# Nanobody design against a Maricaulis HEAT repeat protein

The starting design is a 115-residue nanobody (VHH), modelled against a helical surface of a HEAT repeat domain-containing protein from Maricaulis. All structures and outcomes here come from computation, and none from measurement.

Target sequence: MTTKLEPLDIVSLAMECESLDDLTPVLEQAAASQDPWVINAGILAIGHAARRFKSFPLAMKQSLWSRVHDFPDHASNLRGTCLTAQDDIDHFKAKGI

Starting binder: EVQLVESGGGLVQAGESLRLSCAASGSISDGDVMGWYRQPPGKQREGVAAIDGRGNLLYAESVKGRFAISKANAKNTVYLQMNSLRPEDTAVYYCKVWSEGPSYWGQGTQVTVSS

A model of the two together, with the target as the first chain:
């Protein structure tokens, strides 16, 4: 966990992890980032967790969504990514835990 | 099961461009992610770029602004446009598909950038 957090590694973990417990620490790190592309990958990871587990870490979702207003609208398409992830949550009827 | 075929690697001079392609056989769903990793000589494989079925993009910091990933909608094919190549971009480039089950890897294509 001392290595630099990369967007592809966040999404890769979301797709490959065995449980939400594995994902939660990486999402916490993503939510604290100053790189909007890292935050974007965290938001996508919430959507993939919803697809895979029918659940997602609620506190991490709230933290990640709260970061959208920290960046210009065009910087990384964070708002569009939130819509994509929310669509996954809704479609798969995922529960925040 | 998905099989992946990379193409487009080669030897180029620093500052030049290459375009890699990866064609996927089999079923790819909207939830799947397609992308590229690379393994530089003597180093661990590292992520480069990815695109999902809804067009969301991911890039490693080291390639932002120089590389562009895209996907052909009907062809299950992902492309990596590599501009302003540097010697440190020298690596074997692997296509990867993240499915909601197993992930799939291509066999790799060599990219060599000389000074």
């Amino acid at each position: 966990m001392t290595t630099k957090l990369e967007p592809l590694d966040i999404v890769s973990l979301a797709m490959e992890c065995e449980s939400l417990d594995d994902l939660t620490p990486v999402l916490e790190q993503a939510a604290a980032s100053q790189d909007p592309w890292v935050i974007n990958a965290g938001i996508l990871a919430i959507g993939h967790a919803a697809r895979r587990f029918k659940s997602f870490p609620l506190a991490m979702k709230q933290s990640l969504w709260s970061r959208v207003h920290d960046f210009p609208d065009h910087a990384s398409n964070l708002r569009g990514t939130c819509l994509t992830a929310q669509d996954d949550i809704d479609h798969f009827k995922a529960k925040g835990i | 099961e998905v099989q992946l075929v990379e193409s487009g690697g080669g030897l180029v001079q620093a500052g030049e461009s290459l375009r890699l392609s990866c064609a996927a056989s089999g079923s790819i769903s909207d939830g799947d992610v397609m992308g590229w990793y690379r393994q530089p000589p003597g180093k661990q494989r590292e992520g480069v770029a990815a695109i999902d079925g809804r067009g969301n993009l991911l890039y490693a910091e080291s390639v932002k602004g120089r590389f562009a990933i895209s996907k052909a909608n009907a062809k299950n094919t992902v492309y990596l446009q590599m501009n302003s190549l540097r010697p440190e971009d020298t690596a074997v480039y692997y296509c990867k598909v993240w499915s909601e089950g197993p992930s799939y890897w291509g066999q790799g294509t060599q990219v060599t950038v000389s000074s």

Numbering is sequential along each chain and follows no antibody scheme. In CDR2, binder L58 lies in a hydrophobic patch of target P7, L8, V11, A41 and L44, while binder R54 forms salt bridges with target D87 and D88. In CDR3, W98 covers target S12, M15 and E16, K96 and S103 engage target E16, and E100 pairs with target R51. Each mutant is compared with the parent sequence, the best design up to that point.

## S99L

In the S99L mutant, the predicted interaction with the target is greatly strengthened. The CDR3 serine only grazes target M15, and the leucine has no lasting contact, so the benefit is probably indirect, perhaps through loop shape. Binder E100 gains contact with target M15 and a hydrogen bond to H48, and framework Y37 meets target L8, although binder R54 loses its bridge to D87. S99L is carried forward.

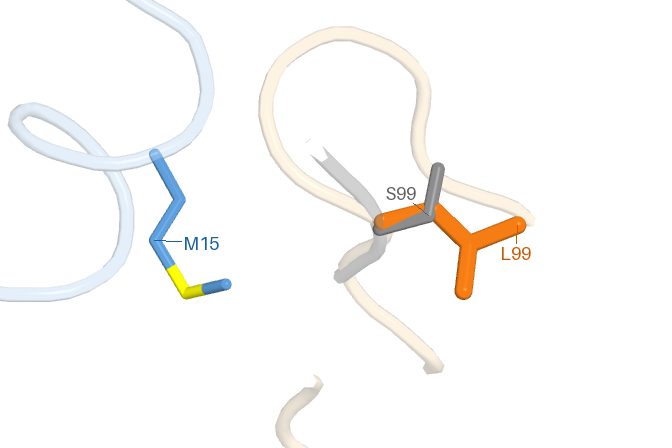
S99L beside target M15, with the old side chain in gray, the new one in orange and target residues in blue. Throughout, dashed lines are the polar contacts of just the one model drawn; the description keeps to bonds found in a majority of the models.

## L58F/E100Y

The binder bearing L58F/E100Y is predicted to engage the target far less tightly than the parent sequence does. In CDR2, F58 keeps most of the leucine's patch but loses target L8. In CDR3, Y100 keeps the glutamate's neighbours and adds a hydrogen bond to target R51. This pair alone cannot assign the loss to either mutation, and neither is kept.

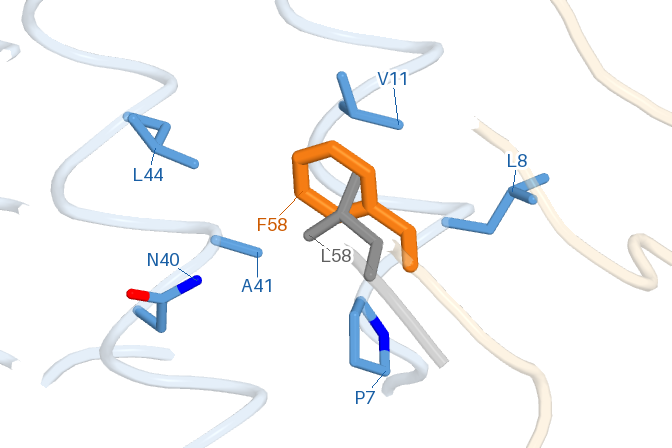
L58F with target P7, L8, V11, N40, A41 and L44.

## E100Y

With E100Y alone, interaction with the target is expected to be strongly disfavoured. Like the glutamate, the tyrosine touches target M15, H48, R51 and R52 and hydrogen-bonds to H48, so the contacts do not explain the drop. Losing a negative charge near the target's arginines may matter in this parent sequence, which stays unchanged.

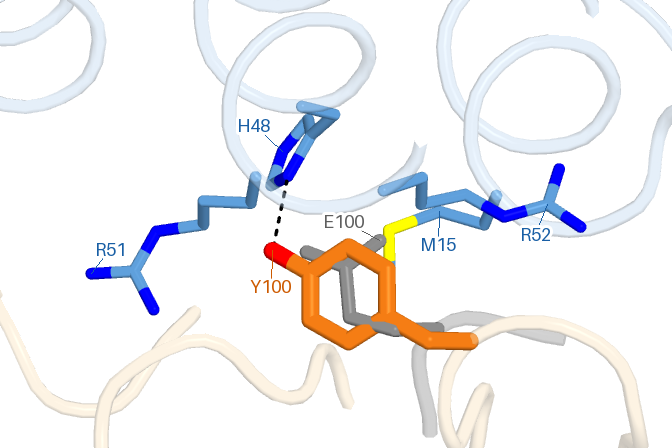
E100Y with target M15, H48, R51 and R52.

## G31I

The G31I mutant shows sharply reduced predicted binding. The CDR1 glycine brushes target M15, H48 and R51, whereas the isoleucine finds no stable partner. Binder D32 and E100 gain salt bridges to target R51, but E100 leaves M15 and binder Y37 loses a hydrogen bond to target D9. A branched hydrocarbon seems poorly suited to this largely polar spot, and it is dropped.

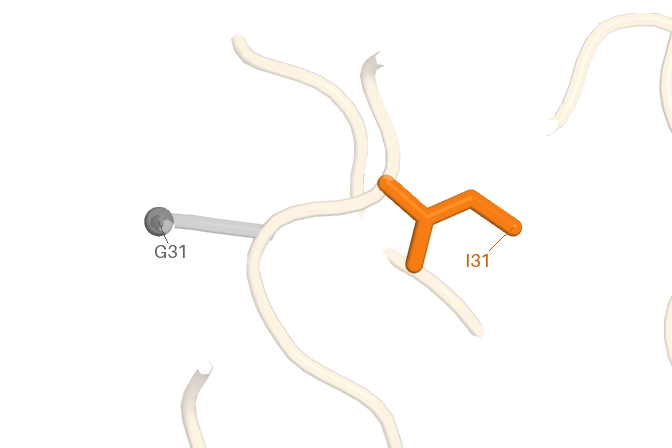
G31I, with the old binder laid onto the new pose and no target residue close enough to draw.

## L58F/W98I

The binder with L58F/W98I falls far below the parent sequence in predicted binding. F58 loses target A41. In CDR3, I98 still touches target S12, M15 and E16, but it lacks the indole NH and cannot keep tryptophan's hydrogen bond to S12. Either change could contribute, and both are discarded.

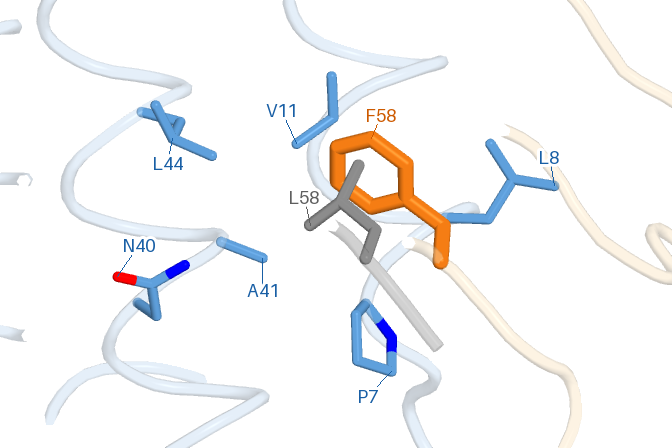
L58F, from the L58F/W98I mutant, with target P7, L8, V11, N40, A41 and L44.

## L58F

With L58F alone, the modelled interaction is greatly weakened. The ring reaches target P7, V11, A41 and L44 but misses L8. Binder Y37 also loses its hydrogen bond to target D9, and binder E100 its packing against H48. With these neighbours, leucine appears to fit the patch better than a larger, rigid ring. L58 stays, and this mutation could account for the losses in both preceding double mutants.

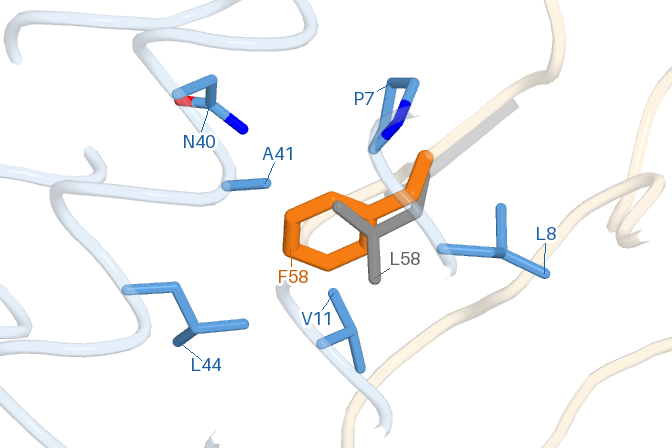
L58F as a single mutation, with target P7, L8, V11, N40, A41 and L44.

## D30R/L57R

The binder bearing D30R/L57R is computed to hold the target much less tightly than the parent sequence does. D30 in CDR1 forms a salt bridge with target R51, while R30 carries a like charge and hardly reaches it. In CDR2, L57 skims target W37 and N40, and R57 skims only W37. The charge reversal is a plausible cause, but neither mutation is isolated, and neither is kept.

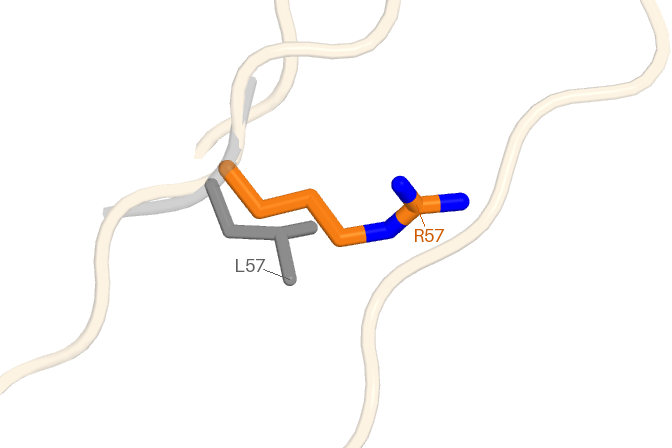
L57R, with no target residue close enough to draw.

## G101N

Under G101N, interaction with the target is predicted to be disfavoured. The CDR3 glycine makes a backbone-to-backbone hydrogen bond with target M15, and asparagine has no persistent contact. Neighbouring binder E100 also loses M15 and its hydrogen bond to H48. Glycine may allow a close approach or backbone shape that a side chain disturbs, and it is retained.

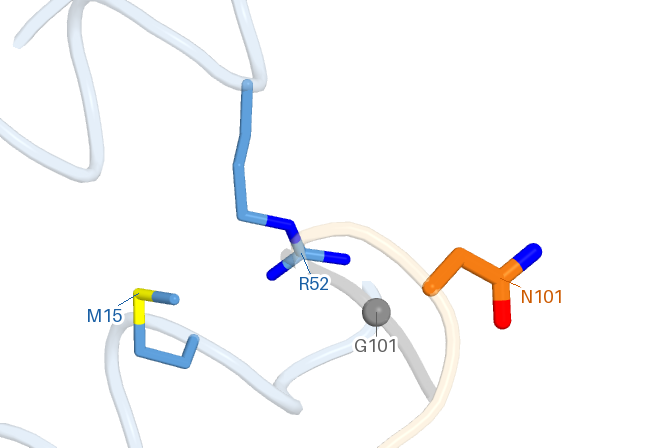
G101N with target M15 and R52.

## R54G

The R54G mutant shows reduced binding in the prediction. The CDR2 arginine rests against target T84 and forms a salt bridge with D88, though it lies near the like charge of target R51. Glycine removes all of this, and binder L58 loses target P7. The favourable contacts apparently outweigh the repulsion, so R54 stays.

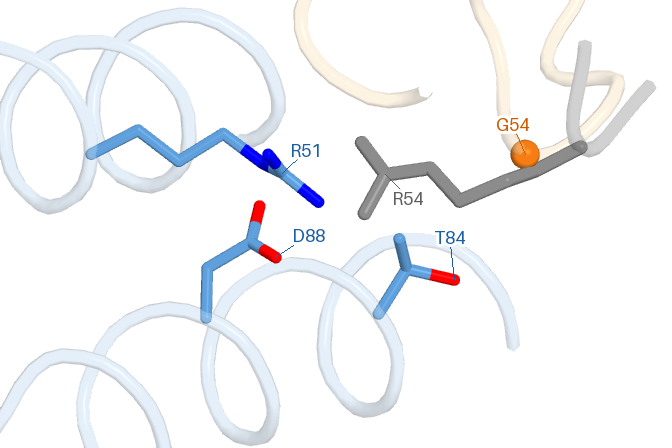
R54G with target R51, T84 and D88.

## G101L

The binder with G101L is predicted to underperform the parent sequence by a wide margin. The backbone hydrogen bond to target M15 disappears again, and binder E100 loses its packing against target H48 and R51. Since polar and hydrophobic replacements both break that bond, having a side chain here is probably the problem. G101 is kept.

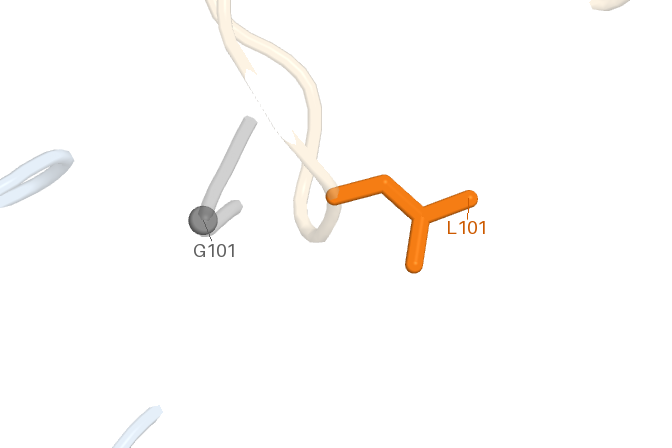
G101L, with the old binder laid onto the new pose and no target residue near enough to show.

## R54N

In the R54N mutant, the computed interaction is weakened. Asparagine preserves the contact with target T84 but cannot form the salt bridge to D88. As with glycine, binder L58 loses target P7 and binder E100 loses H48. Together, the two replacements suggest that arginine's charge and reach matter more than touching T84. The parent sequence is unchanged.

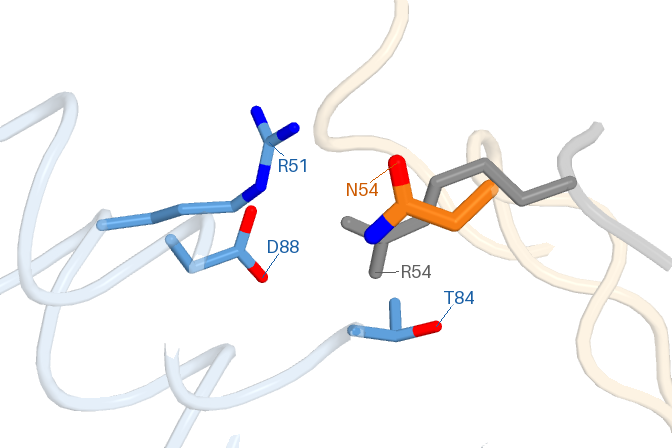
R54N with target R51, T84 and D88.

## G31R

The binder bearing G31R is predicted to engage the target more tightly than the parent sequence does. Where glycine made only glancing contact, arginine lies against target R51, H91 and F92 and forms salt bridges with D87 and D88. Binder D32 and E100 pair with target R51, and binder R54 regains D87, although E100 leaves H48. G31I also gained the R51 bridges, so the likelier advantage is a long, cationic side chain that reaches the aspartates. G31R joins S99L in the parent sequence.

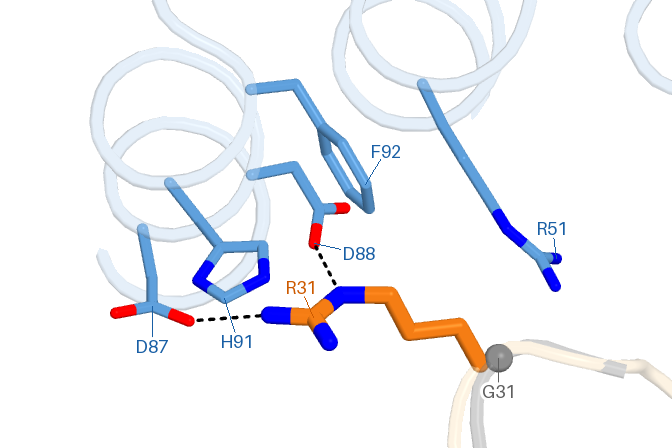
G31R with target R51, D87, D88, H91 and F92.

## L58F/W98I with R31 present

With L58F/W98I on this parent sequence, interaction is expected to be disfavoured. As before, F58 loses target A41 and I98 loses the hydrogen bond to target S12. Binder R31 also loses target D87, H91 and F92 and sits near the like charge of R51, suggesting that the disturbance spreads to CDR1. The pair is not kept.

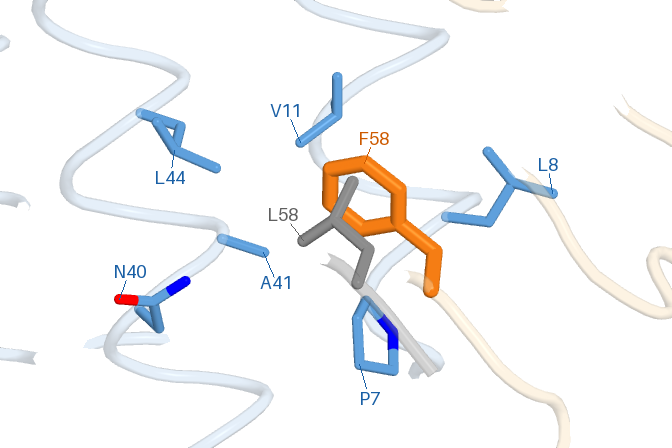
L58F in the R31 background, with target P7, L8, V11, N40, A41 and L44.

## E100Y with R31 present

The E100Y mutant now shows essentially unchanged predicted binding. Tyrosine gives up the salt bridge to target R51 and the contact with R52, but still touches R51 and hydrogen-bonds to its backbone and to target K54. These bonds, absent when E100Y was tried alone earlier, may offset the lost charge. With no clear gain, E100 stays.

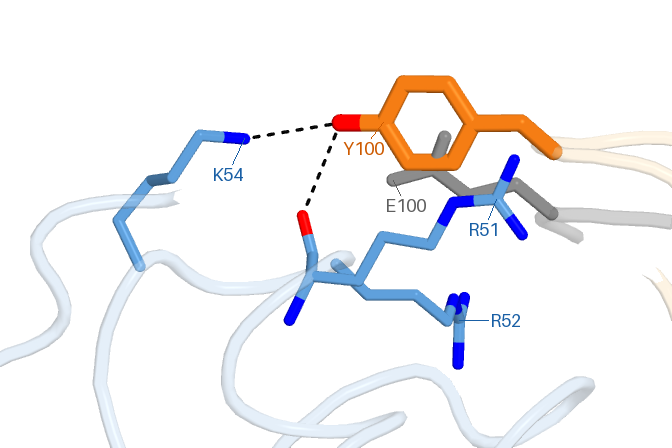
E100Y with target R51, R52 and K54.

## W98I

The binder with W98I trails the parent sequence in modelled binding. Isoleucine keeps contact with target S12, M15 and E16 but loses the hydrogen bond to S12, as does binder K96. Hydrophobic contact alone seems insufficient here, and tryptophan's size and donor group probably both help. W98 is retained.

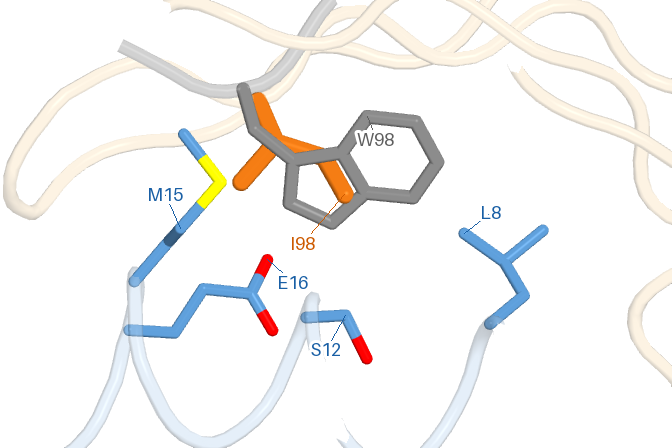
W98I with target L8, S12, M15 and E16.

## N56W/L58F

In the N56W/L58F mutant, the predicted interaction is strengthened. N56 in CDR2 touches target L44 and hydrogen-bonds to T84. W56 instead spreads over target L8, V11, L44 and T81 and hydrogen-bonds to N40. F58 leaves target V11, A41 and L44, keeps P7 and L8, and gains W37. The tryptophan seems to take over part of leucine's patch while the phenylalanine settles beside it. N56W is never tested alone, so the gain belongs to the pair, and both are carried forward.

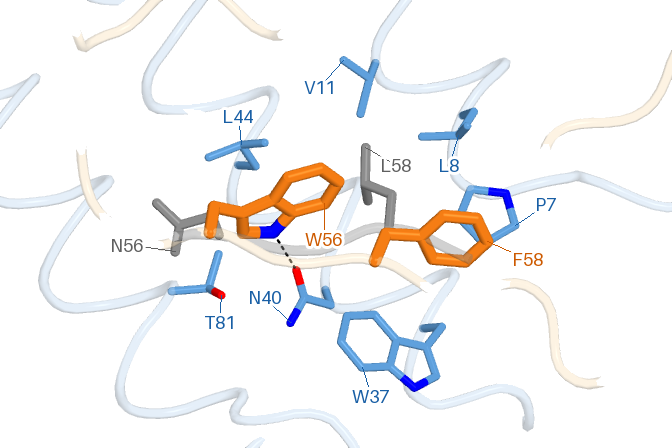
N56W/L58F with target P7, L8, V11, W37, N40, L44 and T81.

## The resulting design

The best design overall carries G31R/N56W/L58F/S99L. It is predicted to bind far better than the starting design, and its interface is modelled with confidence.

Final binder: EVQLVESGGGLVQAGESLRLSCAASGSISDRDVMGWYRQPPGKQREGVAAIDGRGWLFYAESVKGRFAISKANAKNTVYLQMNSLRPEDTAVYYCKVWLEGPSYWGQGTQVTVSS

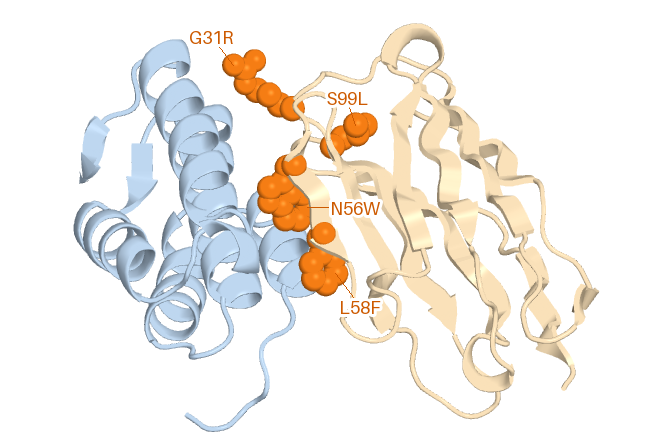
The whole final complex, with the target in pale blue, the binder in pale orange and side chains that differ from the start as orange spheres.

## What this target wants from a binder

The predictions favour hydrophobic cover over target P7, L8, V11 and L44, supplied best by binder W56 and F58 together. They favour arginines at binder positions 31 and 54, facing target D87 and D88. Nearby target R51 is met by acidic binder D32 and E100, though tyrosine at 100 is tolerated once R31 is present.

In CDR3, they favour W98 for its packing and hydrogen bond at target S12, leucine at 99 for an apparently indirect effect, and glycine at 101 for its backbone bond to target M15. Binder K96 and S103 engage target E16, but neither is varied.

The predictions argue against isoleucine at binder position 31 or 98, small neutral residues at 54, asparagine or leucine at 101, the D30R/L57R pair, and phenylalanine at 58 without W56 beside it.